The target is a DUF6894 family protein from Methylorubrum populi, modelled with this sequence: MPRYFFDIHDGISVLDNHGRYLKDICEAKSDAMRIASIYATKPEMIGLSGGAIVINIRSADGSEVATVRLIFTIDDNPLQILP

The starting design is an 83-residue helical minibinder: SSAAEEERLKALYAVFKRNNKKIRLGLVKSKKELEELKKEFNKEWDKVRGDPDEISVEAKFIKAVFERNIKEAKEAIEAREKQ

In silico complex, binder last:
């Protein structure tokens, strides 16, 4: 089974030196989407000033085979003033 | 990863979440209290770490966010102490 590495970028950069054995790149993309979505729903893990979680997928030979970008914004609405 | 690794990752996230909440609520007012949070986190971190190449990217991400939050809290405490 091929081995893939998932580097996480969210204002800080975390390189994956462990990797995972997965069937193919389709599984790797799905796994990266799962990782990003788990942490996007945890506001204590995300930097609100950044507003993005980027996962770079590398294959065992070091080549970058895909990038998953989960981009979100959090806007504070102004106080609603009723007429 | 194994069921035991998943349980250790959950425990690491739980201590991170508890410590981050104390910081965000302004309950950590001294470097001594901050050091106690670091000790608590490091207990759980020691259970998940091993060879640097064996540490999951999820665990590394939690640690990186924790270190950033600790640094910011330390800077805030030091700024207050200069008054």
């Amino acid at each position: 089974m091929p081995r893939y590495f998932f580097d996480i970028h969210d204002g800080i950069s975390v390189l994956d030196n462990h990797g995972r054995y997965l069937k193919d790149i389709c599984e790797a993309k799905s796994d990266a989407m799962r990782i990003a979505s788990i942490y996007a729903t945890k506001p204590e893990m995300i930097g609100l000033s950044g507003g993005a979680i980027v996962i770079n997928i590398r294959s065992a030979d070091g080549s970058e085979v895909a990038t998953v970008r989960l981009i979100f914004t959090i806007d504070d609405n102004p106080l609603q003033i009723l007429p | 990863s194994s069921a035991a690794e998943e349980e250790r990752l959950k425990a690491l996230y739980a201590v991170f979440k508890r410590n981050n909440k104390k910081i965000r609520l302004g309950l950590v007012k001294s470097k001594k209290e901050l050091e106690e949070l670091k000790k608590e986190f490091n207990k759980e971190w020691d259970k998940v770490r091993g060879d640097p190449d064996e540490i999951s990217v999820e665990a590394k991400f939690i640690k990186a966010v924790f270190e950033r939050n600790i640094k910011e809290a330390k800077e805030a405490i030091e700024a207050r102490e200069k008054q």

The site combines hydrophobic target residues from a strand (F6, I8) and from helical segments (I35, Y39, M45) with a loop running from D10 to R20. On the binder's third helix, V57 and F61 rest against the hydrophobic surface, V65 meets target M45, E58 forms a salt bridge with target R20, and K60 hydrogen bonds to the backbone of target L15. From the first helix, Y13 and F16 cover target E44 and M45. All structures and effects on binding described here are computational judgements, not measurements.

## Mutant 1: positions 33 and 61

With E to Q at position 33 and F to Y at position 61, binding is expected to increase over the starting design. Residue 33 makes no lasting target contact. Y61 keeps the phenylalanine's packing, including that against target I8, Y39 and M45, and adds a hydrogen bond to target D10. A ring tipped with a hydroxyl plausibly suits this hydrophobic patch with its acidic edge. E58 also gains contact with target R34 and I35. Both replacements are kept, and this mutant becomes the incumbent, the best design so far and the base for further changes.

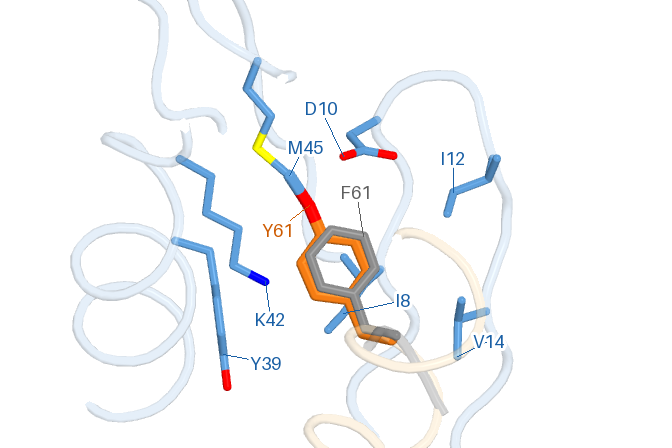
F to Y at position 61, with the old side chain gray, the new one orange, and target residues including I8, D10, Y39 and M45 blue. Dashes in these pictures mark polar contacts in a single prediction; only those that persist from model to model count as bonds in the text.

## Mutant 2: positions 19 and 69

If the binder takes on N to L at position 19 and N to K at position 69, its predicted engagement with the target is enhanced. Neither asparagine has a steady target partner, nor does L19, but the longer K69 donates a hydrogen bond to the backbone of target E44. Neighbouring R68 now engages target D10 through a salt bridge and a backbone hydrogen bond. These gains apparently outweigh the loss of E58's contacts with target R34 and I35, and of Y61's with target V14. Both replacements are carried forward.

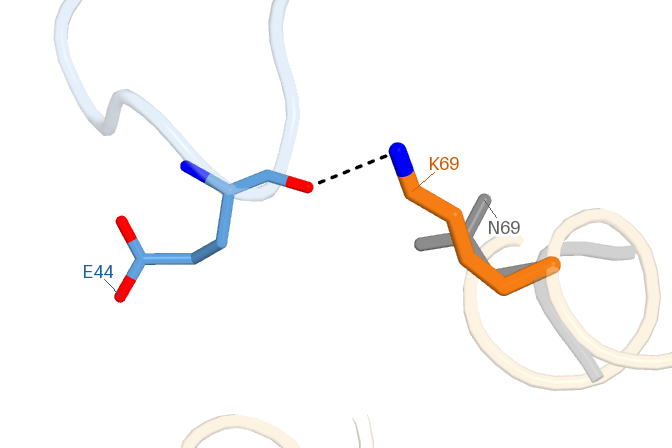
N to K at position 69, with target E44.

## Mutant 3: positions 9, 16, 58 and 60

The combination of L to V at position 9, F to W at position 16, E to Q at position 58 and K to E at position 60 merits attention because it is predicted to impair binding. Neutral Q58 trades the salt bridge with target R20 for a hydrogen bond to target Y39. E60 cannot replace lysine as a donor to the target L15 backbone, W16 loses target E44, and R68 releases target D10. The losses cannot be weighed separately, and the incumbent stands.

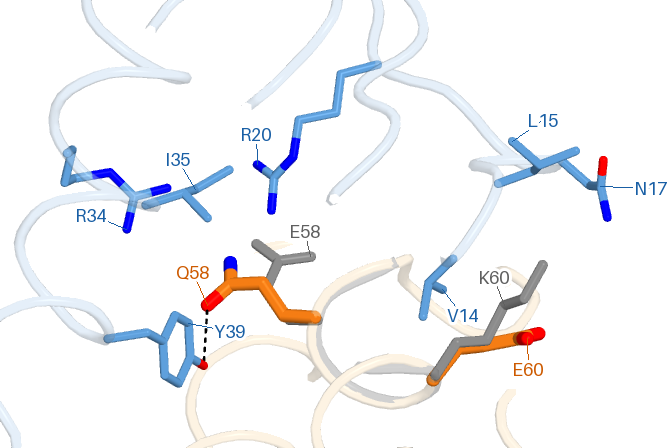
E to Q at position 58 and K to E at position 60, with target V14, L15, R20 and Y39.

## Mutant 4: positions 58 and 60

The mutant with E to L at position 58 and K to L at position 60 shows greatly reduced predicted binding. L58 gives up the pairing with target R20 and only grazes target I35 and I38. L60 still lies against target V14 but cannot hydrogen bond to target L15, and R68 loses its salt bridge. The leucines seem to remove polar interactions without adding useful packing, and neither is kept.

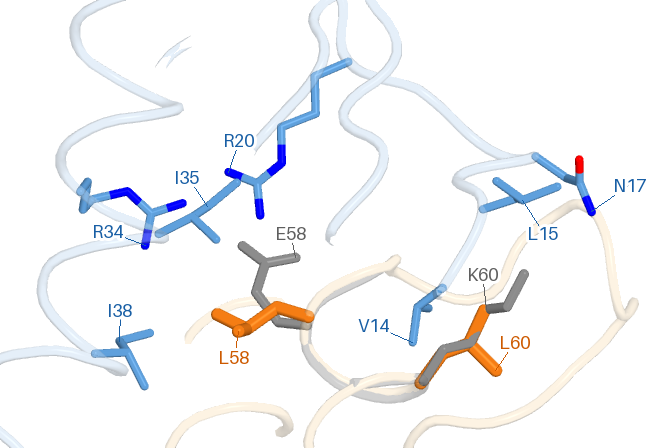
E to L at position 58 and K to L at position 60, with target V14, L15, R20 and I35.

## Mutant 5: positions 58 and 64

Modelling estimates that E to I at position 58 with A to F at position 64 sharply diminishes binding. I58 packs against target I35 and Y39, and F64 leans on target I12, which alanine hardly reaches. However, the salt bridge to target R20 disappears and V57 leaves target F6. The added hydrophobic contact appears to be poor compensation, and the incumbent remains.

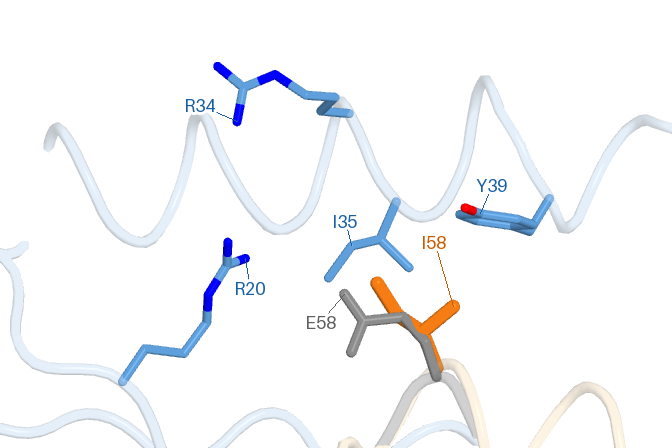
E to I at position 58, with target R20, R34, I35 and Y39.

## Mutant 6: positions 16 and 61

Once F to L at position 16 and Y to R at position 61 are introduced, binding is expected to fall far below the incumbent's. The smaller L16 only brushes target E44 and M45. R61 retains some packing and forms a salt bridge with target D10, but R68 loses that same partner, suggesting that the arginines compete for it. V57 also loses target F6. Both replacements are discarded.

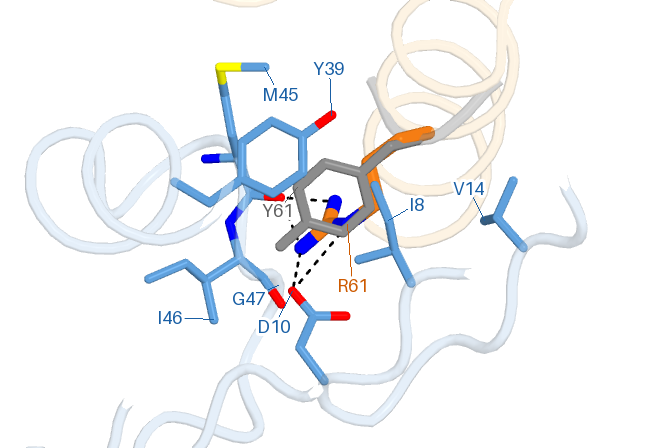
Y to R at position 61, with target I8, D10, Y39 and M45.

## Mutant 7: positions 17, 54, 55 and 60

If the binder adopts K to H at position 17, E to R at position 54, I to L at position 55 and K to D at position 60, predicted engagement is roughly preserved. H17 adds a hydrogen bond to target E44 and L55 settles against target H18, while R54 finds no steady partner. D60 loses the bond to target L15 and R68 parts from target D10, but E58 gains interactions with target R34, I35 and Y39. Gains and losses may cancel, and the incumbent is retained.

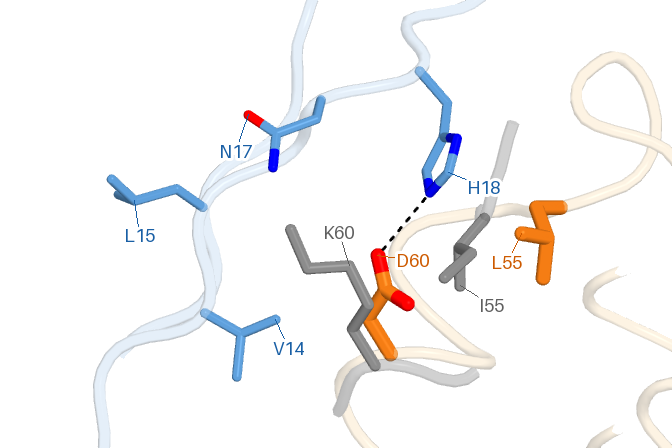
K to D at position 60 and I to L at position 55, with target V14, L15, N17 and H18.

## Mutant 8: positions 16 and 61

Pairing F to L at position 16 with Y to I at position 61 is instructive because it severely impairs predicted binding. The binder cannot be placed reliably on the target, so contacts offer no explanation. Removing both aromatic rings may leave too little surface against target M45 and its neighbours. The incumbent stays.

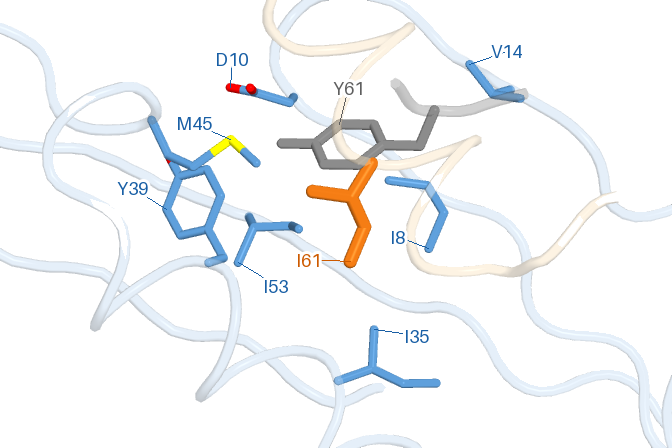
Y to I at position 61, with target I8, D10, Y39 and M45.

## Mutant 9: positions 48, 55, 70 and 82

The mutant carrying V to I at position 48, I to V at position 55, I to L at position 70 and K to A at position 82 shows improved predicted binding. Only residue 55 approaches the target, skimming its H18 both before and after. New packing appears elsewhere: E54 on target H18, E58 on target I35 and R68 on target I12. The helices may settle differently, but the replaced residues' own contacts do not explain the gain. All four replacements enter the incumbent.

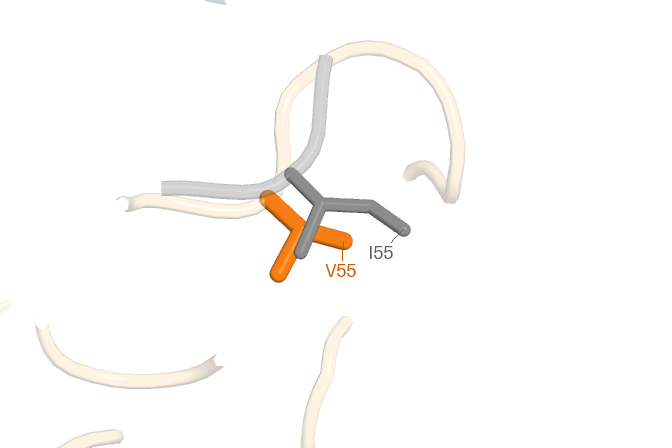
I to V at position 55, with no target residue near enough to draw.

## Mutant 10: positions 54 and 57

The computed effect of E to Q at position 54 with V to L at position 57 is a large loss of binding. Q54 largely withdraws from target H18, while L57 meets the same target residues as valine, F6, I8 and D16. Nearby, E58 loses target I35 and I62 loses target Y39, so the longer leucine may prop the helix away from the surface. Neither replacement is adopted.

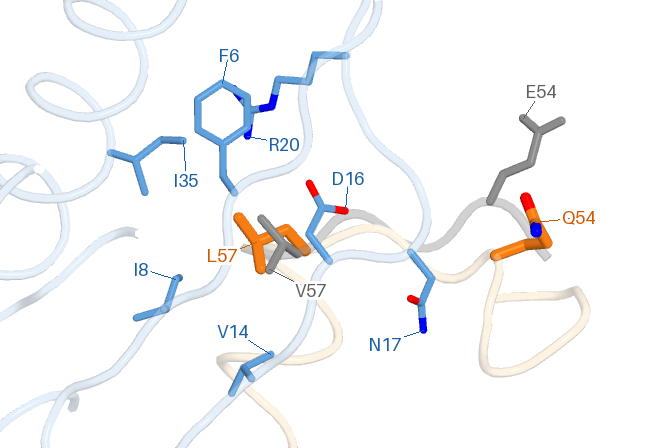
V to L at position 57 and E to Q at position 54, with target F6, I8, D16 and I35.

## Mutant 11: positions 16, 61, 65 and 68

With F to W at position 16, Y to K at position 61, V to L at position 65 and R to K at position 68, binding is expected to decrease. W16 preserves the old contacts, and L65 extends to target Y39 and I46. K61 pairs with target D10 but loses target M45, while K68 keeps none of arginine's contacts with target D10, I12 and M45. Charge alone seems no substitute for arginine's broad, hydrogen-bonding guanidinium group. The incumbent is unchanged.

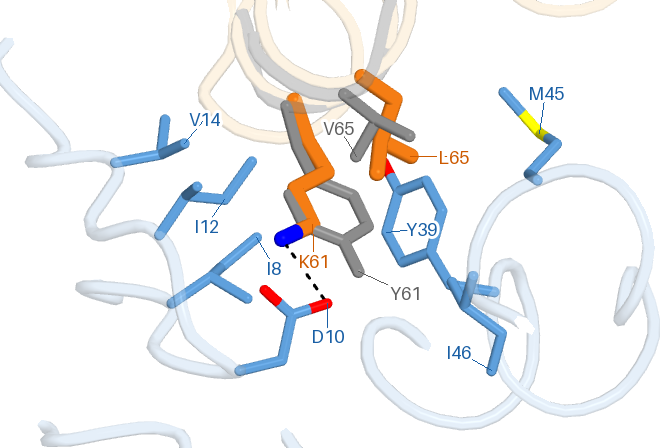
Y to K at position 61 and V to L at position 65, with target D10, Y39, M45 and I46.

## Mutant 12: positions 7 and 24

If the binder takes on E to A at position 7 and R to E at position 24, engagement is predicted to stay about level. Residue 7 has no stable target contact in either form, and E24 only grazes target E44, probably too lightly for their like charges to matter. The replacements are not carried forward.

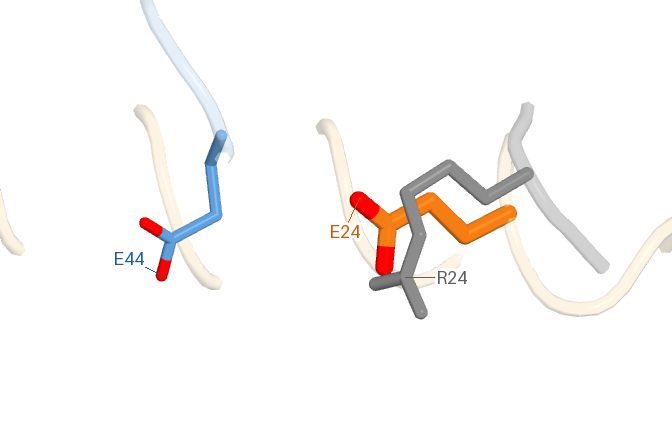
R to E at position 24, with target E44.

## Mutant 13: positions 9, 58, 62 and 68

The set of L to A at position 9, E to D at position 58, I to L at position 62 and R to K at position 68 deserves a look because it strongly impairs predicted binding. D58 keeps the salt bridge with target R20 but, being shorter, misses target I35. L62 still meets target Y39, whereas A9 loses its faint contact there. K68 forfeits the bonds to target D10 and M45, Y13 leaves target M45, and V57 leaves target F6. Modest changes in shape apparently add up, and the incumbent holds.

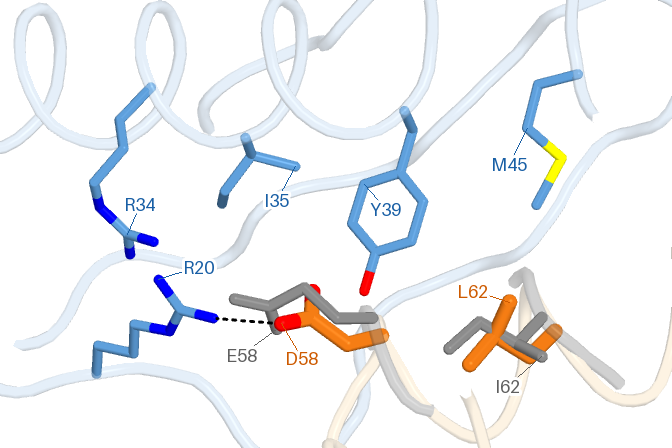
E to D at position 58 and I to L at position 62, with target R20, I35 and Y39.

## Mutant 14: positions 3 and 80

The mutant with A to P at position 3 and R to A at position 80 shows reduced predicted binding. Neither position steadily touches the target before or after, so contacts do not account for the result. Proline could alter the start of the first helix, although this is conjecture. Both replacements are dropped.

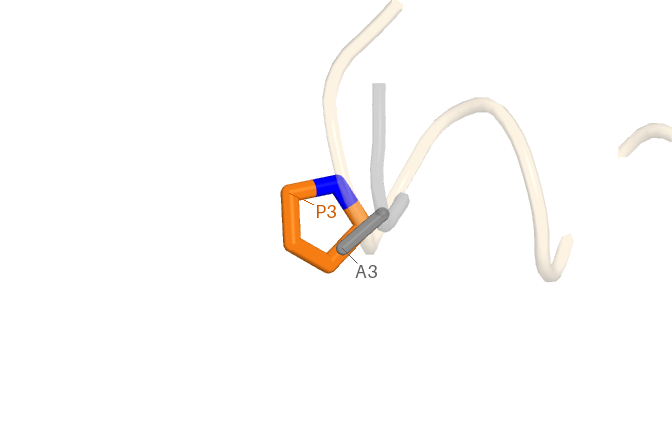
A to P at position 3, with no target residue close enough to show.

## Mutant 15: positions 54, 57, 58 and 68

Modelling estimates that E to Y at position 54, V to T at position 57, E to F at position 58 and R to G at position 68 together greatly diminish binding. No dependable arrangement of the complex emerges. Chemically, the set removes the charged partners of target R20 and D10, makes a packing residue polar and places flexible glycine in a helix, any of which could contribute. The incumbent remains.

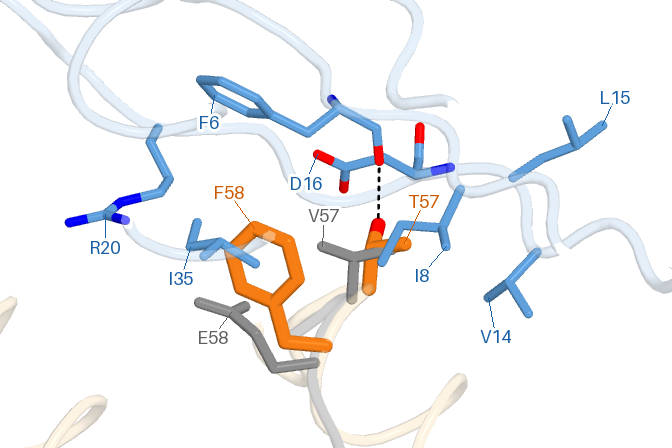
V to T at position 57 and E to F at position 58, with target F6, I8, D16 and R20.

## Mutant 16: positions 35 and 80

Once E to K at position 35 and R to A at position 80 are made, binding is expected to stay roughly level with the incumbent, which is kept. Both positions lack lasting target contacts in either form. Because A80 also occurs in mutant 14, proline becomes the likelier cause of that earlier decline, though it is not tested alone.

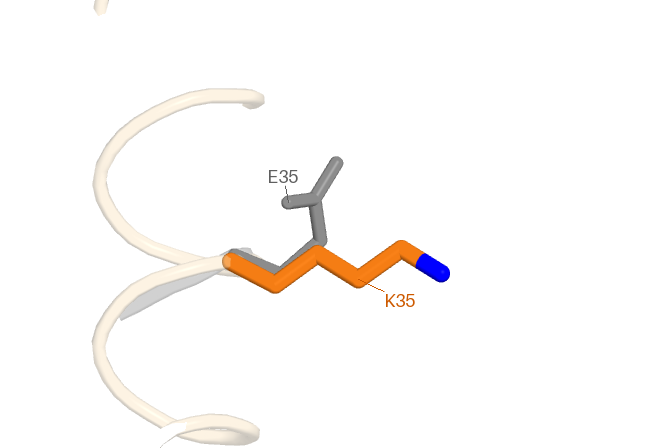
E to K at position 35, with no target residue within drawing range.

## Mutant 17: positions 9, 13, 68 and 69

If the binder acquires L to V at position 9, Y to R at position 13, R to Y at position 68 and K to L at position 69, predicted engagement is severely impaired. R13 abandons the tyrosine's contacts with target K42, E44 and M45 and lies near target R34, where repulsion is plausible. Y68 rests on target E44, but the polar bonds from positions 68 and 69 vanish. The binder shifts on the site, and E58 separates from target R20. Nothing is carried forward.

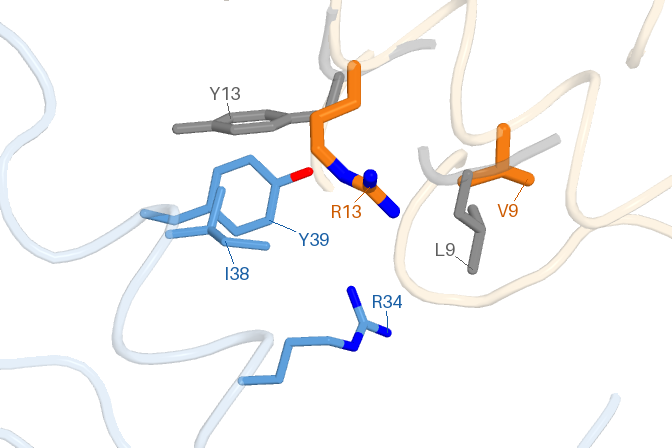
Y to R at position 13 and L to V at position 9, with target R34, I38 and Y39 and the old binder overlaid on the new pose.

## Mutant 18: positions 57, 61, 64 and 65

Combining V to I at position 57, Y to F at position 61, A to L at position 64 and V to I at position 65 is informative because predicted binding drops steeply. The old packing persists, and I57, F61 and L64 all lie against target V14, but F61 cannot hydrogen bond to target D10. That loss agrees with mutant 1, although crowding by the enlarged side chains may also contribute. The incumbent stands.

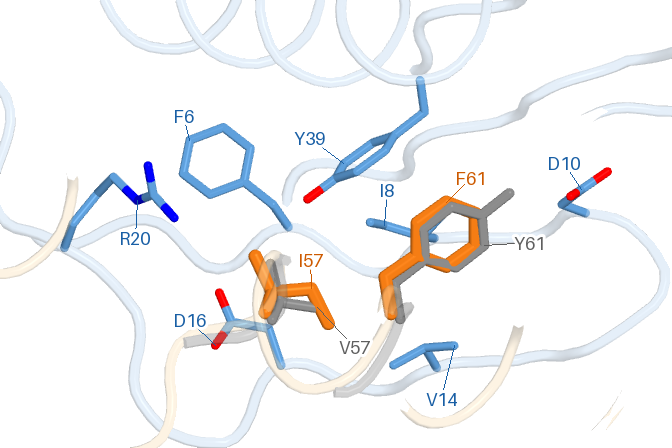
Y to F at position 61 and V to I at position 57, with target F6, I8, D10 and V14.

## Mutant 19: positions 9 and 58

The mutant with L to V at position 9 and E to Q at position 58 shows reduced predicted binding and is not kept. Residue 9 remains in marginal contact with target Y39. As in mutant 3, Q58 hydrogen bonds to that tyrosine but loses target R20; here E54 and V57 also lose target H18 and F6, respectively. Since glutamine is close to glutamate in size, the missing charge is the likeliest explanation.

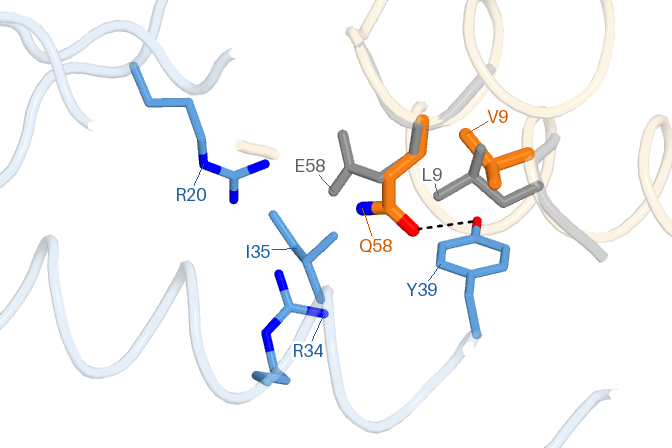
E to Q at position 58 and L to V at position 9, with target R20, I35 and Y39.

## The resulting design

The best design overall is mutant 9, which has a confidently modelled interface and far better predicted binding than the start. It carries L19, Q33, I48, V55, Y61, K69, L70 and A82, giving this sequence: SSAAEEERLKALYAVFKRLNKKIRLGLVKSKKQLEELKKEFNKEWDKIRGDPDEVSVEAKYIKAVFERKLKEAKEAIEAREAQ

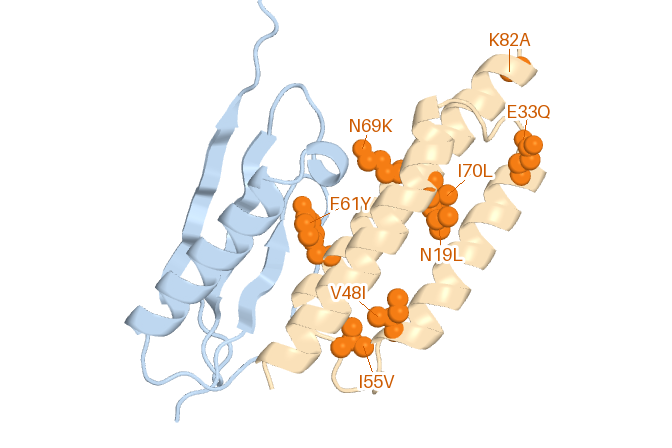
The whole final complex, with the target pale blue, the binder pale orange and side chains that differ from the start as orange spheres.

The predictions favor a helix that covers the target's hydrophobic patch and meets the surrounding charges with side chains of suitable reach. Because replacements come in groups, each positional preference is an inference. At the centre, tyrosine at 61 both packs against target I8, Y39 and M45 and hydrogen bonds to target D10. Compact valine at 57 fits target F6 and I8, while aliphatic I62 and V65 cover target Y39 and M45. Aromatic Y13 and F16 extend the interface over target E44 and M45.

Around this centre, the predictions favor glutamate at 58 for target R20, arginine at 68 for target D10 and lysine at 69 for the target E44 backbone. K60 bonds to the target L15 backbone, although its loss can apparently be offset. The changes they disfavor are neutralizing or shortening residue 58, removing the rings at 13, 16 or 61, exchanging R68 even for lysine, enlarging residues 57 or 64, and trading polar bonds for extra hydrophobic bulk.